# Reading a minibinder's interface with RimI, variant by variant

The target is the ribosomal protein S18 acetylase RimI from Bacillota: MFEILPFEAARRDDAIFCLLTAQNHLGRIPKLNEDLLDIKKFYFDKGDMFWLAVSDADRVVGMLGTQTVAPSDMWLKRLYILPDFKRNGIASSLLSVAEIFAHSRNITKIHTRFADDYKEAHFFYLARGFQPCEHENGLQHFVKILV

The starting design is a 94-residue minibinder: MSKKKTMEVRTEKGKKVKFTINVSSLESAKELLEEIAEEAEKETGEDFSVDTSKMSKEDIAEKLRKFSDELVSKIKNQLLLIFIYIVLYYLREL

Modelled complex:
Amino acid sequence: MFEILPFEAARRDDAIFCLLTAQNHLGRIPKLNEDLLDIKKFYFDKGDMFWLAVSDADRVVGMLGTQTVAPSDMWLKRLYILPDFKRNGIASSLLSVAEIFAHSRNITKIHTRFADDYKEAHFFYLARGFQPCEHENGLQHFVKILV
Amino acid sequence: MSKKKTMEVRTEKGKKVKFTINVSSLESAKELLEEIAEEAEKETGEDFSVDTSKMSKEDIAEKLRKFSDELVSKIKNQLLLIFIYIVLYYLREL
Repeated sequence: MFEILPFEAARRDDAIFCLLTAQNHLGRIPKLNEDLLDIKKFYFDKGDMFWLAVSDADRVVGMLGTQTVAPSDMWLKRLYILPDFKRNGIASSLLSVAEIFAHSRNITKIHTRFADDYKEAHFFYLARGFQPCEHENGLQHFVKILV
Repeated sequence: MSKKKTMEVRTEKGKKVKFTINVSSLESAKELLEEIAEEAEKETGEDFSVDTSKMSKEDIAEKLRKFSDELVSKIKNQLLLIFIYIVLYYLREL
């Protein structure tokens, strides 16, 4: 069981661990960038959001942030799920919260980008109304049109 | 009995580094913080010295976070940063 909450500074350590572990599990080289060190500055202060999935053990098991790049266009950022917690509806729950947020901001397009060989992401987003649009540099761009 | 935690991390070109850490006591956490401080000094050439003699678990965690904040812009090799957050993760279980 898990709960979706806006990011809180007290959970930063866990969020960073979750990100690094998820990246490593996907076969990527884990990398900590400055946005995770200051979520308030890089997300909330810009009018965006960053959510965490928190387990019954009070640990971060998933995350998702937003990046609004135009009045009607929003990117999903940092969708990571701790490997042992995959396929428990966490990614779906995080996306649902982000879509509600997008609607409240009059966003008409939600964007995401992920590696071509990340087959799970491909099926996940297709099932939720995203469509492929561009393919460049080993990355697949998906867009969902909100009505 | 000590409880070791391992995490295997991918580096450039498919190489893997195995972290084995032991955060089973306050003393082991202090030792890990001292190791991290020494490595930070080696990587940066700056003073990261630390006196752990009276540190609580919370003091160690706070110091590790401060090291991470300082190191993120100063080092290219992310392995030390990764190690810090593995230690922080398991320190919370202490």

The site on RimI has a hydrophobic middle (Ile16, Phe17, Leu20, Pro30, Leu32, Leu37), a charged patch (Arg12, Asp13, Asp14, Asp58, Arg59) and an edge formed by Asn24 and the loop beyond it. The binder meets it mainly with strand 1 and helices 2 and 3.

All structures and binding outcomes here are computed predictions, not measurements. Each variant is compared with the working design, meaning the best so far, and its substitutions carry forward only if it wins.

## E31K/N77D/Y85Q/E93D

In helix 3, binder Tyr85 hydrogen-bonds to target Arg12 and rests against Asp13, Ile16 and Leu32, while Glu93 pairs with target Arg59. Binder Glu31 and Asn77 make no lasting contact. Against the working design, this variant loses on predicted affinity.

Asp93 keeps the salt bridge, while Gln85 touches only target Ile16 and Leu20. A polar amide may suit that greasy spot poorly, though no substitution is tested alone.

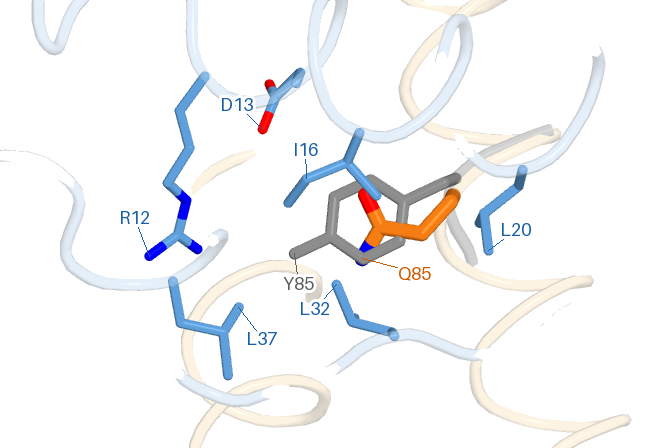
Y85Q, with the old side chain gray, the new one orange, and target residues including Arg12, Ile16 and Leu20 blue. Each close-up shows one of several predicted models, with close polar atoms joined by dashes; the text counts only contacts that most of the models share.

## D69Q/Q78I/I86L/Y89N

Binder Asp69 pairs with target Arg12, Gln78 bonds to the target's Leu32 backbone, Ile86 grazes target Phe17, and Tyr89 lies against target Phe17 and Arg59. Binding-wise, the variant is predicted to be badly impaired.

The bonds from positions 69 and 78 disappear. Asn89 still reaches both partners, but binder Arg92 and Glu93 lose salt bridges to target Asp58 and Arg59. This thinner polar network is a plausible cause.

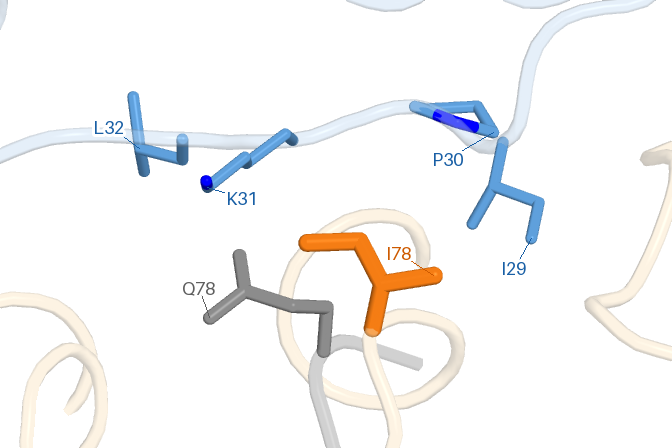
Q78I beside target Ile29, Pro30, Lys31 and Leu32.

## E12M/V72W

Binder Glu12, in a loop, touches target Ile29, and Val72 in helix 2 touches target Leu37. The modeled complex suggests that E12M/V72W leaves binding about unchanged.

Met12 stays on Ile29, and Trp72 spreads across target Leu32, Asn33, Glu34 and Leu37. There seems to be room for bulk here, but little reward.

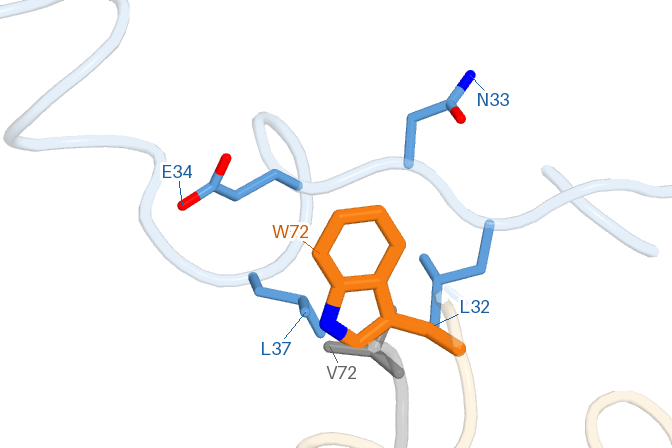
V72W with target Leu32, Asn33, Glu34 and Leu37.

## M7T/R65H

Met7 in binder strand 1 covers target Phe17 and Thr21, and Arg65 in helix 2 forms a salt bridge with target Asp13. The variant is predicted to bind much worse.

Thr7 has no stable contact, and His65 offers Asp13 a hydrogen bond in place of the charge pair. Lost hydrophobic cover, lost charge or both could be responsible.

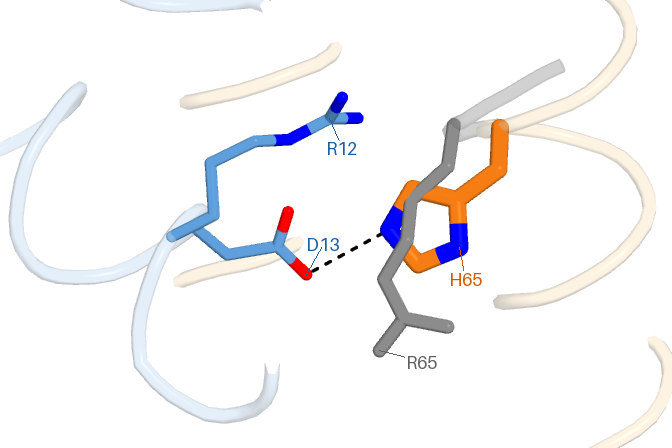
R65H near target Arg12 and Asp13.

## V9H/S68F

Val9 in strand 1 sits against target Pro30, while Ser68 in helix 2 skims target Leu32 and Leu37. V9H/S68F yields a far looser binder in the prediction.

His9 meets target Asn24 instead of Pro30. Phe68 settles on Leu32 as binder Tyr85 loses it, so the larger side chains may be disturbing their neighbors.

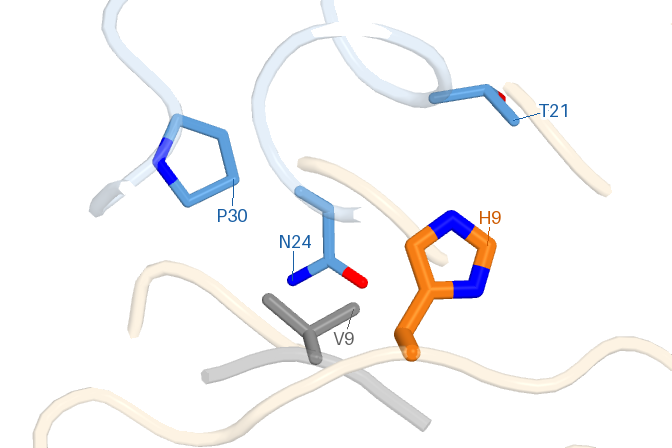
V9H among target Thr21, Asn24 and Pro30.

## E8Q/R10L/Y89D/R92L

Binder Glu8 and Arg10 make backbone hydrogen bonds to target Asn24, and Arg10 also bonds to target Gly27. Tyr89 contacts target Phe17 and Arg59, and Arg92 bridges target Asp14 and Asp58. Against the working design, the variant loses heavily on computed affinity.

The pose shifts. Gln8 keeps its bond, but Leu10 and Leu92 lose those the arginines made. Asp89 pairs with Arg59 yet sits near Asp14, so repulsion probably compounds the missing bonds.

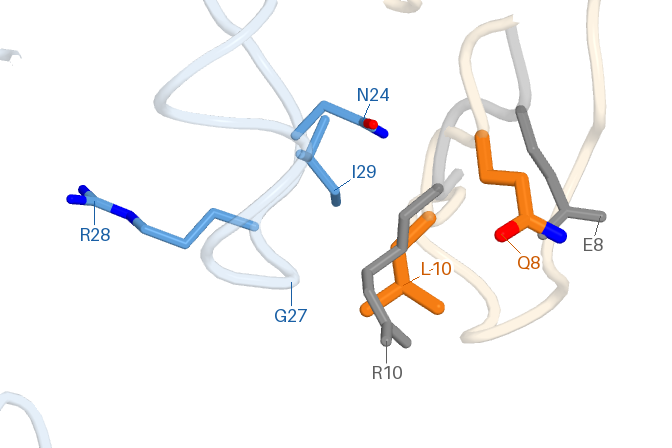
R10L and E8Q with target Asn24, Gly27, Arg28 and Ile29.

## S68F/Q78L/I82R/E93D

Ile82 in helix 3 nestles against target Leu20 and Pro30. Ser68 and Gln78 adjoin target Leu32, and Glu93 pairs with target Arg59. Predicted binding is severely impaired.

Arg82 retains Leu20 but not Pro30, and Leu78 cannot make the side-chain hydrogen bond to Leu32. Placing a charge in the hydrophobic middle is a likely cost, although Phe68 again accompanies a large loss.

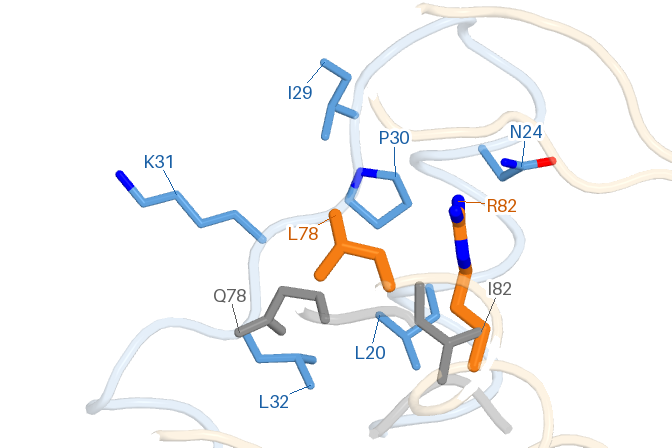
I82R and Q78L with target residues including Leu20, Pro30 and Leu32.

## E8L/R10S/R65E/Q78Y

Binder Glu8 and Arg10 hold target Asn24, Arg65 pairs with target Asp13, and Gln78 meets target Lys31 and Leu32. The modeled complex suggests that these substitutions greatly loosen binding.

The strand's hydrogen bonds vanish, Tyr78 moves to target Ile29, and Glu65 faces Asp13 with the same charge. The charge reversal and the released strand are both reasonable suspects.

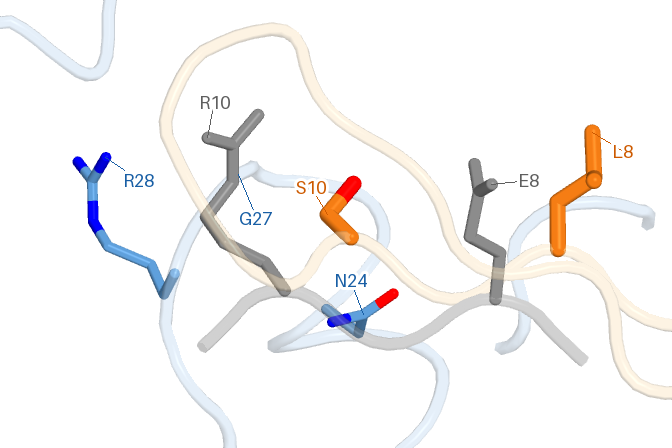
R10S and E8L beside target Asn24, Gly27 and Arg28.

## Q78R/I86M

In helix 3, Gln78 bonds to the target's Leu32 backbone, and Ile86 just reaches target Phe17. The variant is expected to bind about as well as the working design.

Both new side chains make only glancing contact. The Gln78 hydrogen bond therefore looks dispensable, unless Met86 offsets its loss.

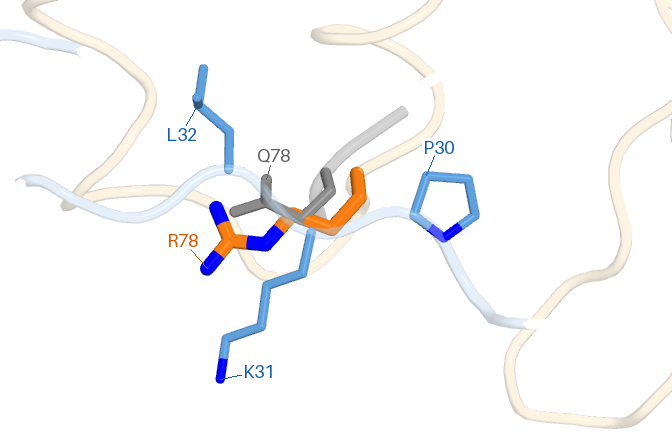
Q78R near target Pro30, Lys31 and Leu32.

## I82M/Y89V

Binder Ile82 contacts target Leu20 and Pro30, and Tyr89 spans target Phe17 and Arg59. I82M/Y89V yields a looser binder in the model.

Met82 trades Pro30 for target Asn24, which loses its bond to binder Glu8. Val89 keeps Phe17 but releases Arg59. Both replacements are hydrophobic, so shape and reach probably matter too.

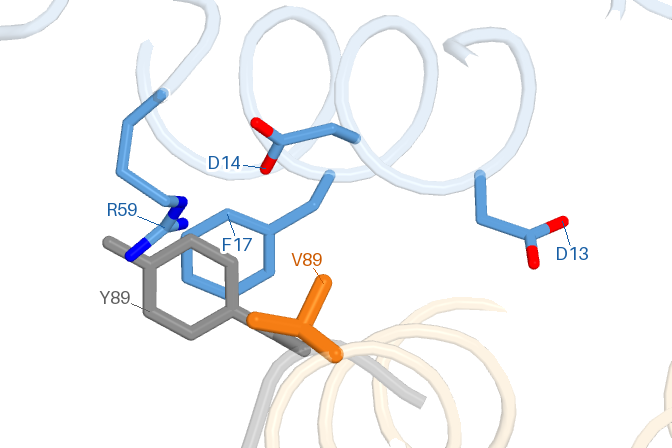
Y89V with target Asp13, Asp14, Phe17 and Arg59.

## N22D/I86M

Binder Asn22 lies in a loop with no regular target contact, and Ile86 brushes target Phe17. Against the working design, the variant wins on predicted affinity, and both substitutions carry forward.

Met86 now rests firmly on Phe17, and methionine's flexible thioether generally suits aromatic rings. However, I86M only tied alongside Q78R, where that contact stayed faint. Its benefit may depend on context, or Asp22 may contribute indirectly.

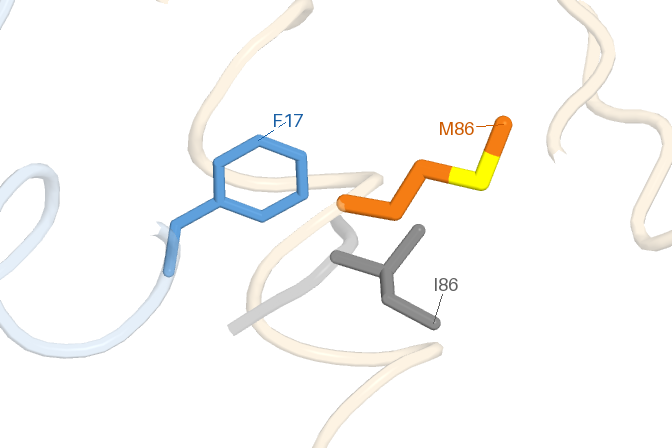
I86M beside target Phe17.

## F19I/V72A

Phe19 in binder strand 2 has no persistent target contact, while Val72 now leans on target Leu32. Binding-wise, the variant is predicted to be essentially unchanged.

Ala72 only skims target Leu32 and Leu37. Together with the tryptophan result, this suggests that size matters little at position 72.

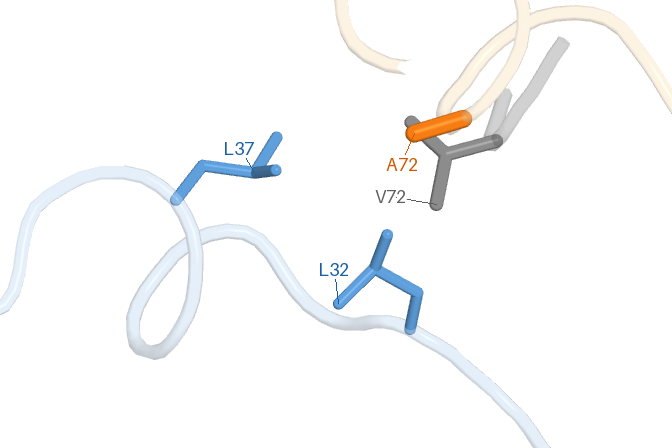
V72A near target Leu32 and Leu37.

## R10N/E12Y/Y89D/R92W

Binder Arg10 and Glu12 line the target's Asn24, Gly27 and Ile29. Tyr89 meets target Phe17 and Arg59, and Arg92 pairs with target Asp14 and Asp58. The variant is computed to bind far worse.

Asn10 gains hydrogen bonds to target Asn24 and Arg28, but Trp92 forms no salt bridges and Asp89 again approaches Asp14. Damage at the charged patch seems to outweigh any gain along the strand.

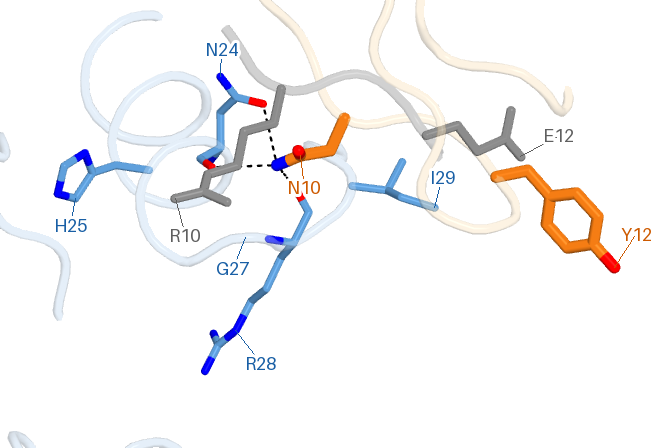
R10N and E12Y with target residues including Asn24, Arg28 and Ile29.

## F48Y/S68I/I82V/Y85A

Binder Tyr85 now covers target Asp13, Ile16, Phe17 and Leu20, and Ile82 meets target Leu20, Asn24 and Pro30. Ser68 grazes target Leu32, and binder Phe48 has no settled contact. The modeled complex suggests that this set tightens binding, so all four join the working design.

Val82 keeps Leu20 and Pro30, while Ala85 and Ile68 touch only lightly. Binder Met7, Val9 and Leu88 regain contact with target Thr21, Pro30 and Asp13, respectively. Smaller central side chains may let the surrounding interface seat better, but no single substitution can take the credit.

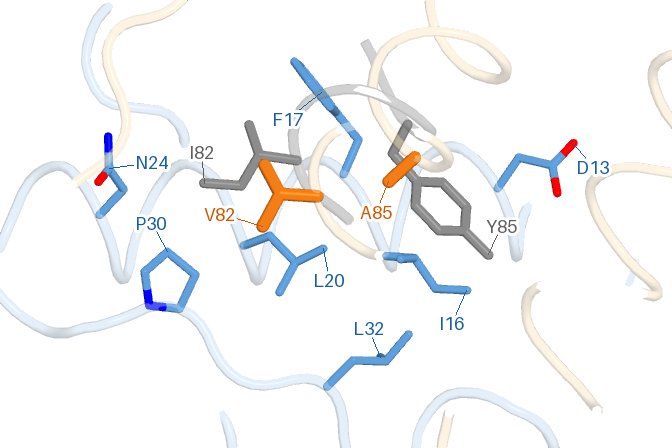
Y85A and I82V with target residues including Ile16, Phe17, Leu20 and Pro30.

## D69V/R92M

Binder Asp69 forms a salt bridge with target Arg12, as Arg92 does with target Asp14 and Asp58. D69V/R92M is predicted to yield a much looser binder.

Val69 hardly reaches the target, and Met92 loses contact. With no other contacts changing, the missing charge pairs are the likeliest cause, though the two positions cannot be separated.

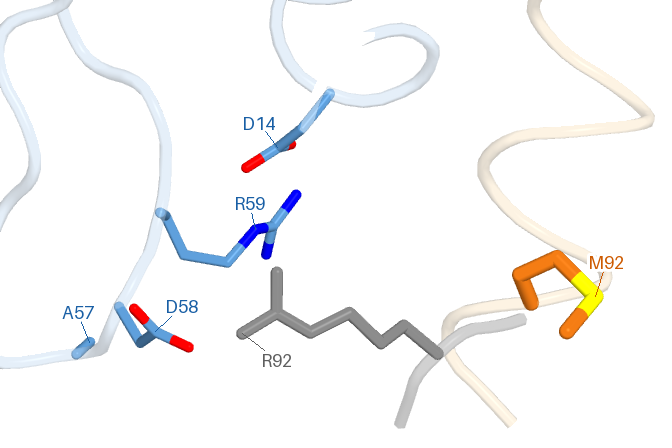
R92M with target Asp14, Ala57, Asp58 and Arg59.

## V9L/R10K/D69E/L88M

Binder Val9 touches target Pro30, Arg10 bonds to target Asn24 and Gly27, Asp69 pairs with target Arg12, and Leu88 abuts target Asp13. Against the working design, the variant loses on modeled affinity.

Glu69 and Met88 keep their partners, but Leu9 shifts to Asn24 and Lys10 drops the hydrogen bonds. The cost probably lies in the strand, where keeping the charge does not preserve the geometry.

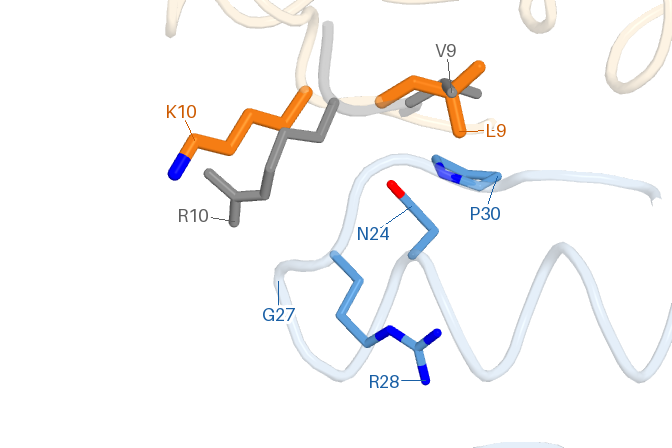
R10K and V9L with target Asn24, Gly27, Arg28 and Pro30.

## T11N/V72Y/F83Y/M86Q

Binder Thr11 brushes target Ile29, Val72 meets target Leu32, Asn33 and Leu37, and Met86 lies on target Phe17. Binder Phe83 has no consistent contact. The variant is predicted to bind about as well, so the working design stays.

Tyr72 contacts target Glu34 and Leu37, and Gln86 still reaches Phe17. Glutamine's similar length may let it stand in for methionine.

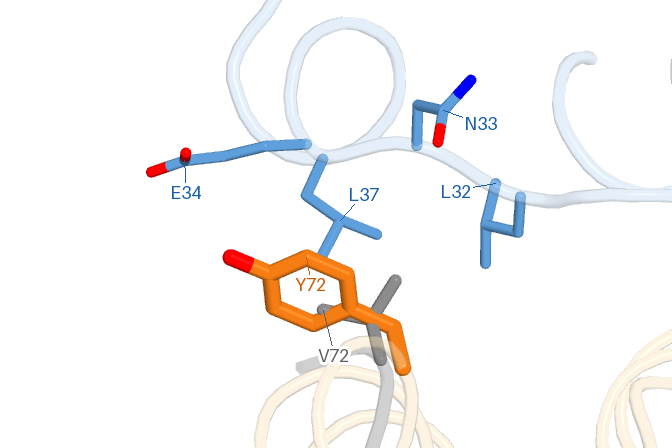
V72Y beside target Leu32, Asn33, Glu34 and Leu37.

## The resulting design

The overall best carries N22D/F48Y/S68I/I82V/Y85A/I86M. It has a confidently modeled interface and is predicted to bind better than the start.

Its sequence is: MSKKKTMEVRTEKGKKVKFTIDVSSLESAKELLEEIAEEAEKETGEDYSVDTSKMSKEDIAEKLRKFIDELVSKIKNQLLLVFIAMVLYYLREL

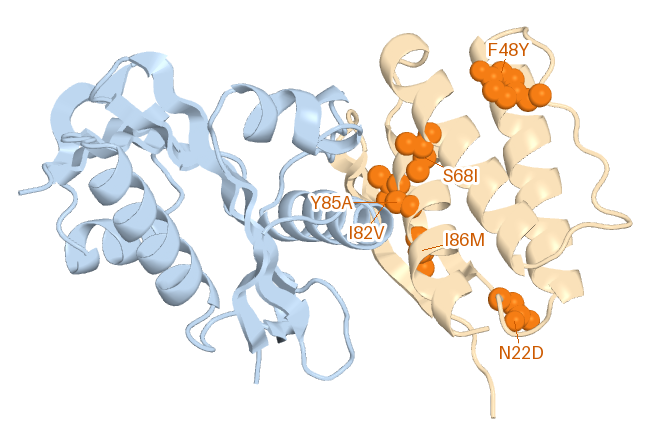
The final complex, with the target pale blue, the binder pale orange and side chains that differ from the start as orange spheres.

## What this target wants from a binder

Because every variant combines substitutions, these preferences are inferences. The predictions most clearly favor matched charges: binder Arg92 against target Asp14 and Asp58, Arg65 against target Asp13, and Asp69 against target Arg12. They also favor a strand hydrogen-bonded to target Asn24 and Gly27 through binder Glu8 and Arg10, with hydrophobic Met7 and compact Val9 alongside.

On helix 3, the favored arrangement is a small branched hydrophobe at 82, a long flexible side chain at 86 reaching target Phe17, and Tyr89 spanning target Phe17 and Arg59. Binder position 85 can be as small as alanine, and 72 accepts many sizes.

The predictions argue against uncharged replacements for Arg92, acids at binder positions 65 or 89, arginine at 82, phenylalanine at 68, and changes that break the strand's hydrogen bonds to the target.